Biochemist: The target is a SnoaL-like domain-containing protein from Actinomycetes: MNDSDAIVATALDYFEGWYDADLARVDRALHPQLAKRHAARVSGHDPGVTTKERLLELVRGGGGAEDKTQDPIEVAVVDIHHDIAAAVVRSAQYREYLHLLRTADGRWEIVNAFWQFTDPDQALPE

The starting binder is this nanobody: QVQLQESGGGLVQAGGSLRLSCAASERLPDRWAIGWFRQAPGREREFLAQINLMFEIIYYAESVKDRTTISRDNAKNTVYLEMNNLNADDTGIYFCAAAERWRGIRSEKYDYWGQGTQVTVSS

This is the structural model for those sequences.
Amino acid sequence: MNDSDAIVATALDYFEGWYDADLARVDRALHPQLAKRHAARVSGHDPGVTTKERLLELVRGGGGAEDKTQDPIEVAVVDIHHDIAAAVVRSAQYREYLHLLRTADGRWEIVNAFWQFTDPDQALPE
Amino acid sequence: QVQLQESGGGLVQAGGSLRLSCAASERLPDRWAIGWFRQAPGREREFLAQINLMFEIIYYAESVKDRTTISRDNAKNTVYLEMNNLNADDTGIYFCAAAERWRGIRSEKYDYWGQGTQVTVSS
């Protein structure tokens, strides 16, 4: 498997694992020191880095499963430079910019995720 | 079964600040949201702010967003509302509420309500 395919596989483990509540897929996609940040402003407290531990907790509770649709998950590998990479993932609900690190065994793990809703206005009042 | 309790209301001078707390009787599910509303006499209940418990995504009503802060202390099951530069139009009963879905800011979307705390702004 070339590096681009391996990065896509990691991104799909993350997104499909989120929607499918597949803890093992999400766990292997994420670096232990994951920092995930939402683009929205959060006041009064640190804007909240979602850690790997917190994200796995949300997966275990089925956090993404209620939003699962048949829409495709699109992954674009933006750049690969030796042991680091950048990718963009698009789904029905989320747009995420990922930074990935190559592991010693040749896999890739997500170290940073910066995200917002695909349609930021869909979180507005109904 | 879920109970919400507001505290921190009272008399505040114009130009001052309010700091309200909303304590939940138990840890709320991640997909829920906490919102703050207020109601002046003879007026409809007005949305002020909401925080999503899963992602801590925050929405403010446009009329108050420049002087209002919502925040959360997960360890204490508590959500806070701070509002600065108060004036007489801010007088009313302030309510916290919980919604089983974080989307939607209309009061009909909120399933659990506190009893409210009075805030009175004097000149």

Where do they meet?

Structural biologist: The nanobody's CDR2 sets Met54, Phe55 and Ile57 against a largely hydrophobic patch that includes target Trp18, His38, Leu58, Trp115 and Phe117. In CDR1, Asp30 forms a salt bridge with target Arg54, and Arg31 pairs with target Glu66 and Asp67. CDR3 lies along target Phe117 and the C-terminal tail.

All structures here, and all verdicts on binding, are computed rather than measured. Numbering is sequential, not an antibody scheme, and residues are the nanobody's unless marked as the target's.

Biochemist: What does Leu53→Ala/Phe55→Ala/Arg103→His/Arg106→Tyr do?

Structural biologist: Predicted affinity decreases sharply, and the variant cannot be placed reliably. Phe55 originally rests on target Trp18 and Trp115, which alanine's methyl could hardly cover, though the other changes may share the blame. The starting design remains the incumbent, the best so far, on which the next variant is built.

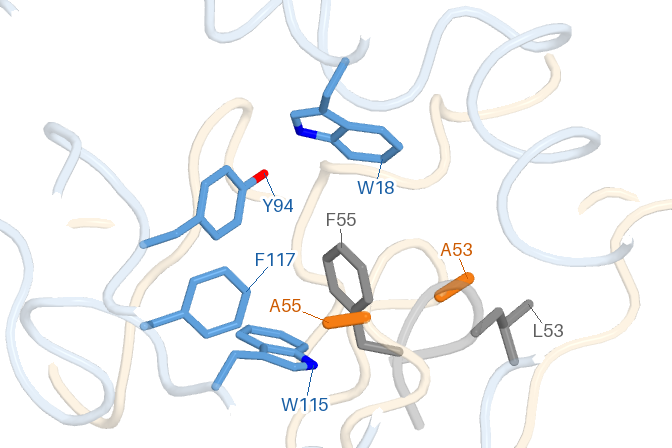
Phe55→Ala/Leu53→Ala near target Trp18 and Trp115, with old side chains gray, new ones orange and target residues blue. Dashes in these pictures mark polar contacts in a single prediction; the discussion ignores those that don't recur across predictions.

Biochemist: And Asp30→Glu/Phe55→His/Arg106→Gly/Lys109→Arg?

Structural biologist: It underperforms in silico. In a shifted pose, Glu30 keeps the bridge to target Arg54 but approaches the like-charged target Glu57. His55, more polar than phenylalanine, retains target Trp115 and loses target Trp18. Either could contribute.

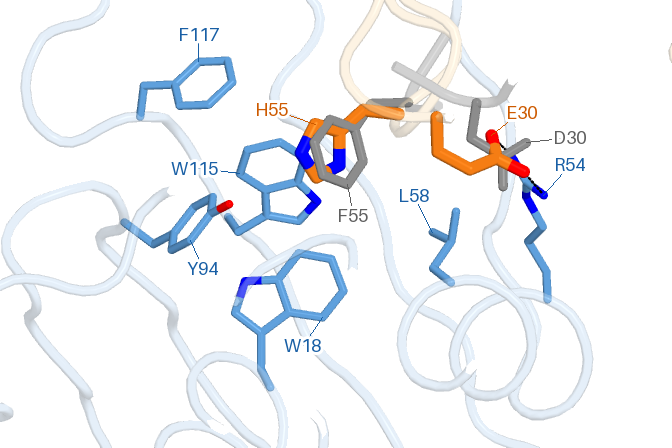
Phe55→His/Asp30→Glu with target Trp18, Arg54, Leu58 and Trp115.

Biochemist: What about Glu56→Arg/Ile57→Lys/Tyr59→Trp, all in CDR2?

Structural biologist: A large predicted loss, with no dependable pose. Ile57 sits against target His38, Trp115 and Phe117, so lysine may bring a charge where burial is costly.

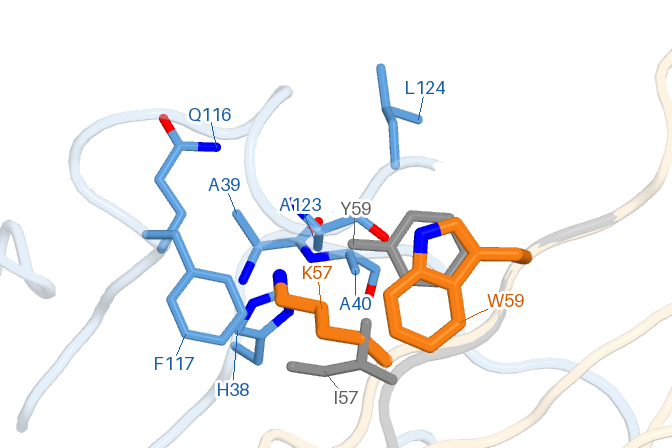
Tyr59→Trp/Ile57→Lys overlaid on the earlier pose, near target His38, Phe117 and Leu124.

Biochemist: How does Arg106→Ile fare alone?

Structural biologist: Predicted affinity increases, making this the incumbent. The CDR3 arginine only grazes target Glu126, and isoleucine finds no stable partner, so the benefit seems indirect. Elsewhere, Phe55 gains packing with target Phe117, Arg101 pairs with target Glu66, and the Leu53 backbone hydrogen-bonds to target Arg54.

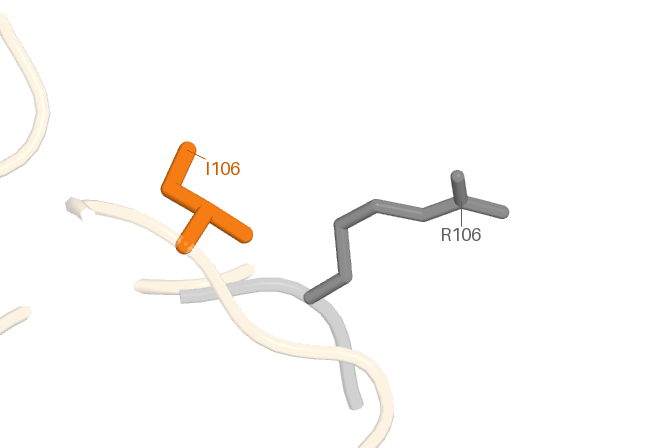
Arg106→Ile, with the old binder overlaid on the new pose and no target residue near enough to draw.

Biochemist: On that background, Arg27→His/Gln50→Val/Tyr59→Asp/Arg103→Val?

Structural biologist: This set is expected to hurt. His27 escapes repulsion from target Arg54 but forfeits a salt bridge to target Glu57. Asp59 loses the tyrosine's current contact with target Val42, and position 103 moves from target Glu126 to target Ala123 as the pose shifts.

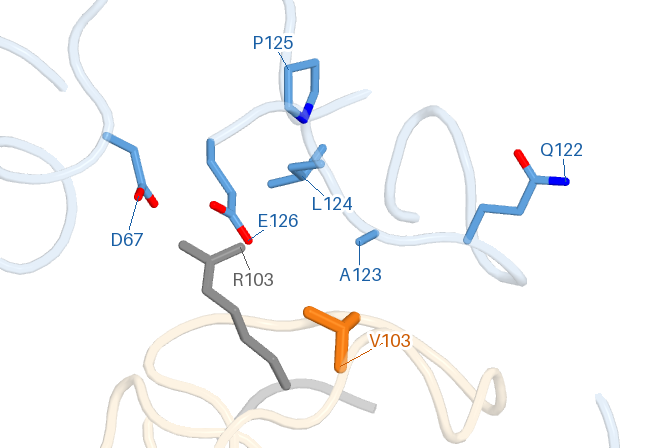
Arg103→Val beside target Asp67 and Gln122 through Glu126.

Biochemist: What happens with Asp30→Tyr/Gly104→Leu/Ser107→Thr?

Structural biologist: It is predicted to diminish binding. Tyr30 lies against target Leu58, Gly61 and Gly63 but cannot keep the salt bridge to target Arg54. Glu56 takes over that pairing in an altered pose, while Arg27 and Arg101 lose their bridges. New packing, including Leu104 on target Pro125, apparently fails to compensate.

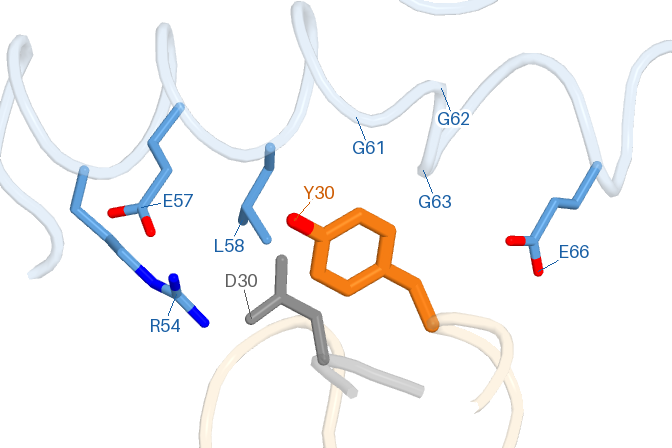
Asp30→Tyr with target Arg54, Leu58, Gly61 and Gly63.

Biochemist: And Met54→Ile/Tyr59→Asp/Gly104→Tyr/Ser107→Trp?

Structural biologist: It underperforms badly in silico, leaving no trustworthy pose. Flexible Met54 fits against target Trp18 and Leu58, where a branched isoleucine may sit poorly. The added CDR3 bulk and the loss of Tyr59 are also suspects.

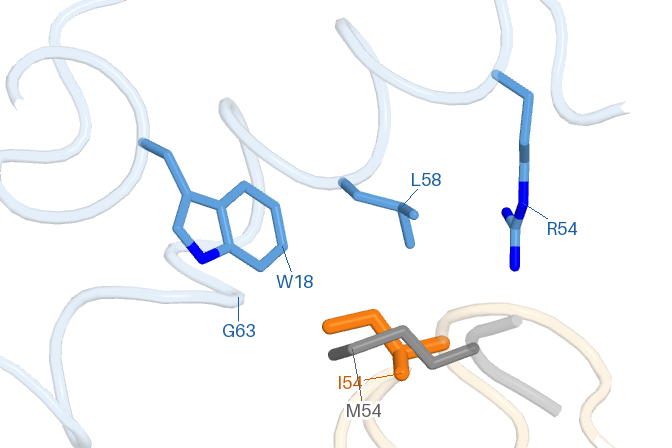
Met54→Ile near target Trp18, Arg54, Leu58 and Gly63.

Biochemist: What of Met54→Phe/Phe55→Leu/Arg103→Glu?

Structural biologist: Predicted affinity falls steeply, and the placement is uncertain. Both CDR2 residues stay hydrophobic, so shape may matter around target Trp18. Glu103 also puts an acid where arginine contacts target Glu126, which could be repulsive.

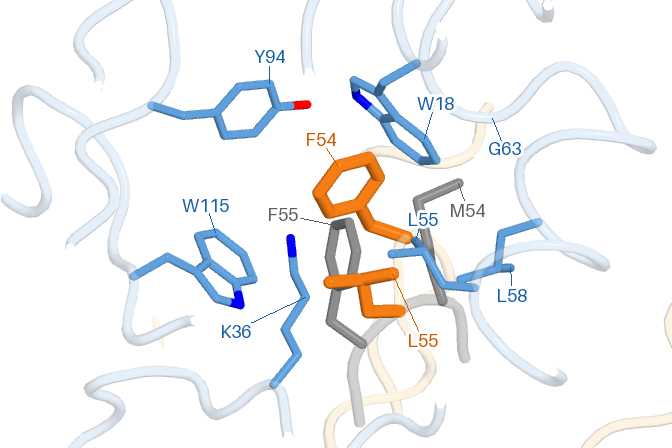
Phe55→Leu/Met54→Phe with target Trp18, Leu58 and Trp115.

Biochemist: How about Arg27→Lys/Asp30→Thr/Glu56→Asp/Arg101→Tyr?

Structural biologist: A predicted loss. Positions 27, 30 and 101 give up salt bridges to target Glu57, Arg54 and Glu66, respectively. The pose moves and Arg31 lets go of target Asp67, so weaker charge pairing is a plausible cause.

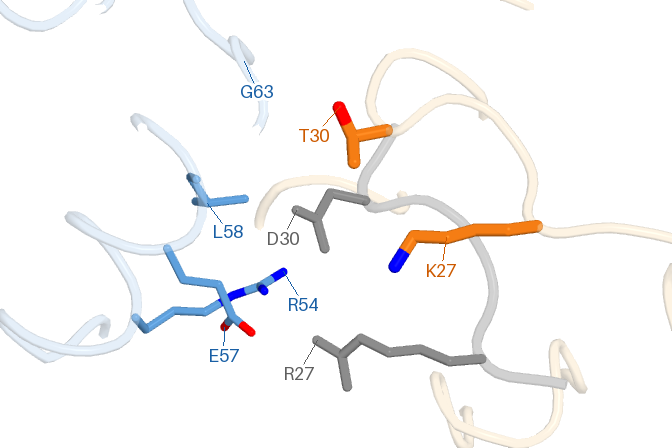
Asp30→Thr/Arg27→Lys near target Arg54, Glu57 and Leu58.

Biochemist: And Glu56→Asp by itself?

Structural biologist: Predicted affinity is essentially unchanged, so the incumbent stays. Glu56 has no lasting contact, and the shorter Asp56 adds a backbone hydrogen bond to target Arg41 without evident benefit. The previous loss therefore probably comes from the other changes.

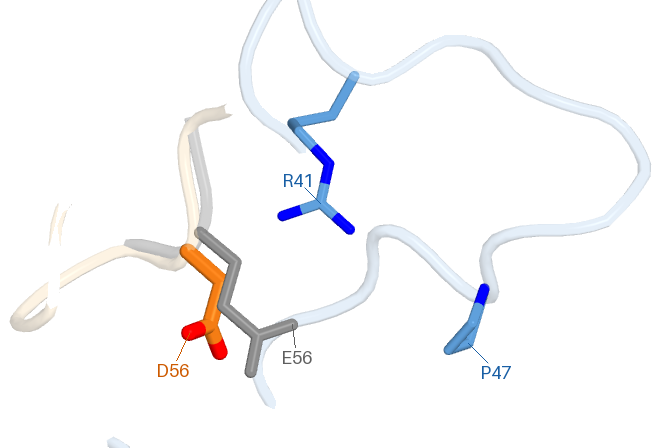
Glu56→Asp beside target Arg41 and Pro47.

Biochemist: What does Trp32→Thr/Glu56→Asp/Ile58→Pro/Ile105→Leu give?

Structural biologist: It outperforms the incumbent in silico and replaces it. Leu105 meets target Gln122, whereas Ile105 has no consistent partner. Asp56 and Pro58 merely brush target Arg41, and position 32 stays out of contact. The pose shifts, with Ile106 now along target Gln122 through Pro125. Better packing on the tail may contribute, but no single change can be credited.

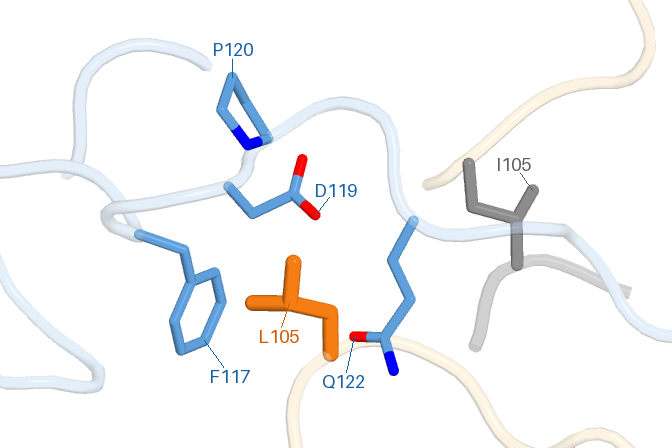
Ile105→Leu near target Phe117 and Gln122, with the old binder overlaid on the new pose.

Biochemist: From there, Asn52→Leu/Gly104→Ile/Ile106→Lys?

Structural biologist: A predicted gain, and all three changes carry forward. Leu52 reaches target Phe117, a suitably nonpolar partner that asparagine does not engage. Ile104 forms a backbone-to-backbone hydrogen bond with target Ala123, perhaps because it is less flexible than glycine. Lys106 trades the isoleucine's tail packing for contact with the oppositely charged target Glu126. Meanwhile, Phe55 leaves target Phe117 and gains target Lys36 and Thr50.

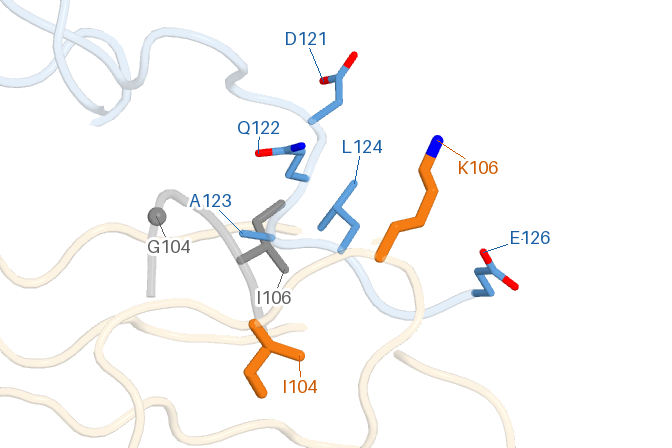
Ile106→Lys/Gly104→Ile near target Ala123 and Glu126, with the old binder overlaid on the new pose.

Biochemist: What about Leu52→Pro/Phe55→Tyr/Ile104→Val?

Structural biologist: It is expected to hurt considerably. Pro52 loses target Phe117, and Val104 lacks the backbone bond to target Ala123. In a shifted pose, Tyr55 hydrogen-bonds to target Tyr94 but leaves target Trp18 and Leu58, suggesting that the hydroxyl redirects the ring.

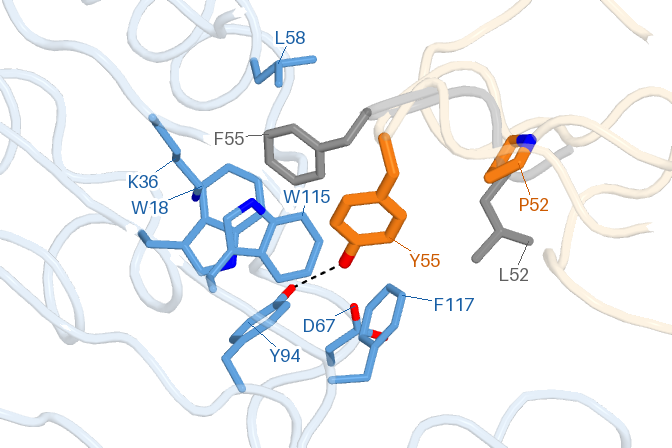
Phe55→Tyr/Leu52→Pro with target Trp18, Tyr94, Trp115 and Phe117.

Biochemist: And Leu52→Asn/Phe55→Met/Asp56→Ala/Arg103→Leu?

Structural biologist: Predicted affinity decreases greatly, and no convincing complex emerges. The incumbent's Leu52 and Arg103 both contact target Phe117, and Arg103 hydrogen-bonds to the backbone of target Asp119. Removing those side chains along with the Phe55 ring probably costs too much.

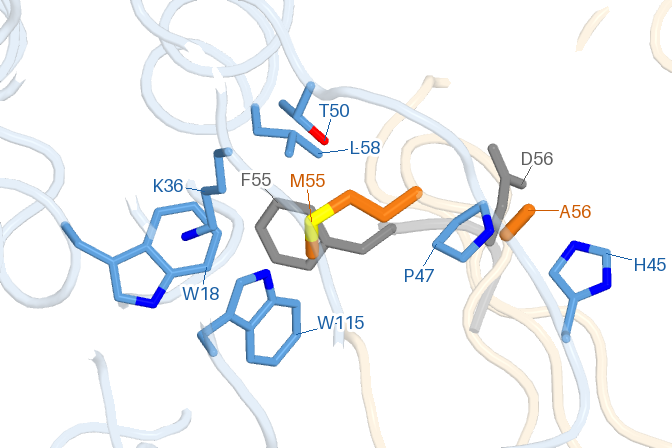
Phe55→Met/Asp56→Ala near target Trp18, Lys36, Thr50 and Trp115.

Biochemist: How does Leu52→Thr/Tyr59→Trp/Arg103→His compare?

Structural biologist: It underperforms in silico. Thr52 and His103 both disengage from target Phe117. Trp59 reaches that ring and target Pro120, but abandons the tyrosine's packing on target Ala123 and Leu124, apparently a poor exchange overall.

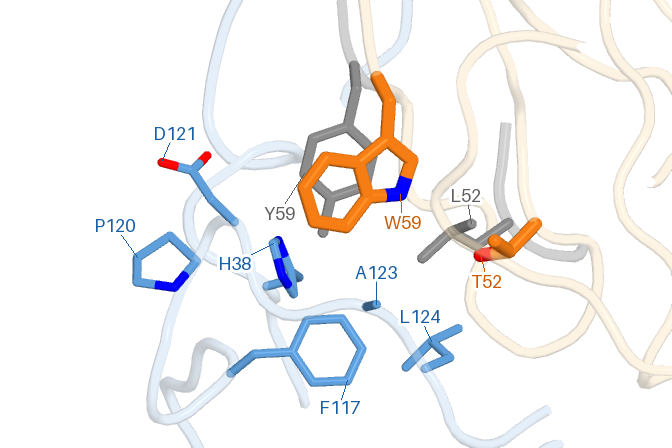
Tyr59→Trp/Leu52→Thr with target Phe117, Pro120, Ala123 and Leu124.

Biochemist: What comes of Phe55→Leu/Asp56→Glu/Tyr59→Thr/Arg103→Phe?

Structural biologist: A large predicted loss, without a reliable pose. The two acids at 56 look interchangeable in the earlier comparison, so suspicion falls on the smaller side chains at 55 and 59 and the missing arginine at 103.

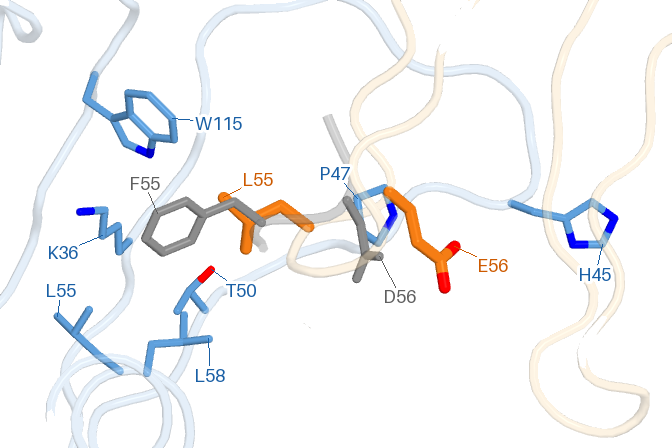
Phe55→Leu/Asp56→Glu near target Lys36, Thr50, Leu55 and Trp115.

Biochemist: And Phe55→Tyr/Asp56→Phe/Arg103→His?

Structural biologist: It is predicted to diminish binding severely. The placement is too uncertain to read new contacts, but the changes may disturb both the fit against target Trp18 and the arginine's hold on target Phe117 and Asp119.

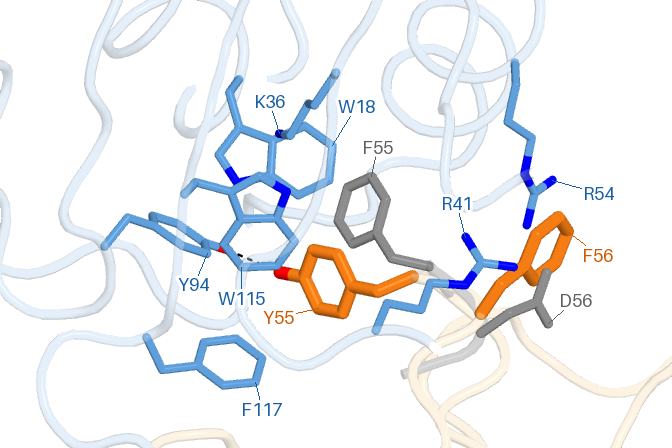
Phe55→Tyr/Asp56→Phe with target Trp18, Arg41, Tyr94 and Trp115.

Biochemist: What about Phe55→Tyr/Asp56→Arg/Tyr110→Ile?

Structural biologist: Predicted affinity drops markedly. Tyr55 again bonds to target Tyr94 and leaves target Trp18. Arg56 gains a salt bridge to target Asp46 but sits near the positive target Arg41, and Ile110 loses a glancing contact with target Pro125. As the pose shifts, Phe47 and Tyr59 also lose tail packing.

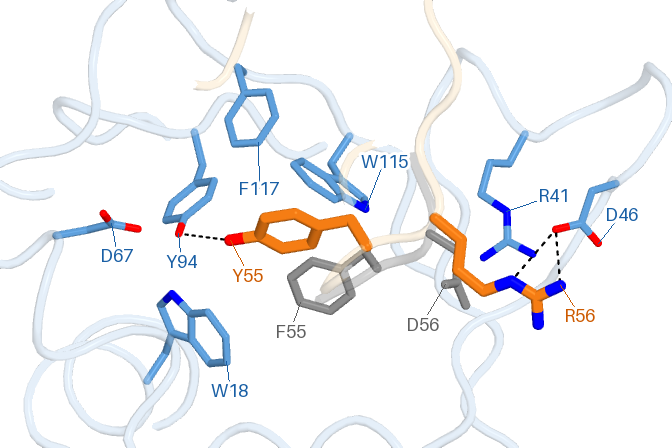
Phe55→Tyr/Asp56→Arg near target Trp18, Arg41, Asp46 and Tyr94.

Biochemist: Which design comes out best?

Structural biologist: The one carrying Trp32→Thr/Asn52→Leu/Glu56→Asp/Ile58→Pro/Gly104→Ile/Ile105→Leu/Arg106→Lys. It far outperforms the start in silico, with moderate confidence in its predicted interface. Its sequence is: QVQLQESGGGLVQAGGSLRLSCAASERLPDRTAIGWFRQAPGREREFLAQILLMFDIPYYAESVKDRTTISRDNAKNTVYLEMNNLNADDTGIYFCAAAERWRILKSEKYDYWGQGTQVTVSS

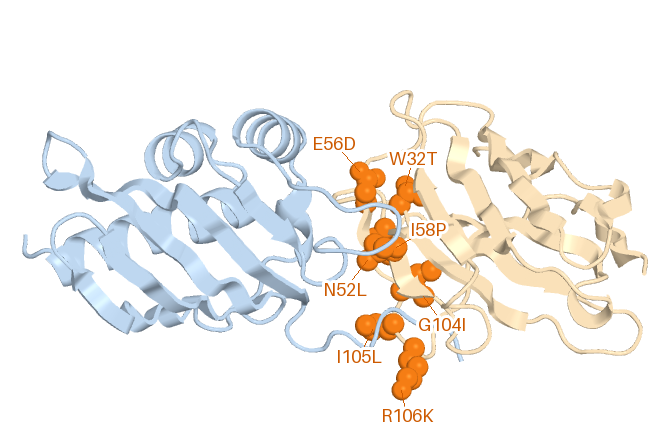
The final complex, with the target pale blue, the binder pale orange and side chains that differ from the start as orange spheres.

Biochemist: So what does this target want from a binder?

Structural biologist: The predictions favor a hydrophobic CDR2 center: flexible Met54 against target Trp18 and Leu58, the plain ring of Phe55 against target Trp18 and Trp115, and aliphatic Leu52 and Ile57 on target Phe117. Beside it, they favor complementary charges, with Asp30 facing target Arg54 and Arg31 facing target Glu66 and Asp67. Along the target's tail, they favor aromatic Tyr59 and framework Phe47, the long hydrogen-bond donor Arg103, and nonpolar Ile104 and Leu105, with Lys106 by target Glu126. Position 56 accepts either acid.

They argue against a charge at 57, giving up the CDR1 salt bridges, and replacing Met54, Tyr59 or Arg103. Above all, every variant that replaces Phe55, even with tyrosine, is a predicted loss. Those replacements all come with other changes, so these cautions are inferences rather than isolated effects.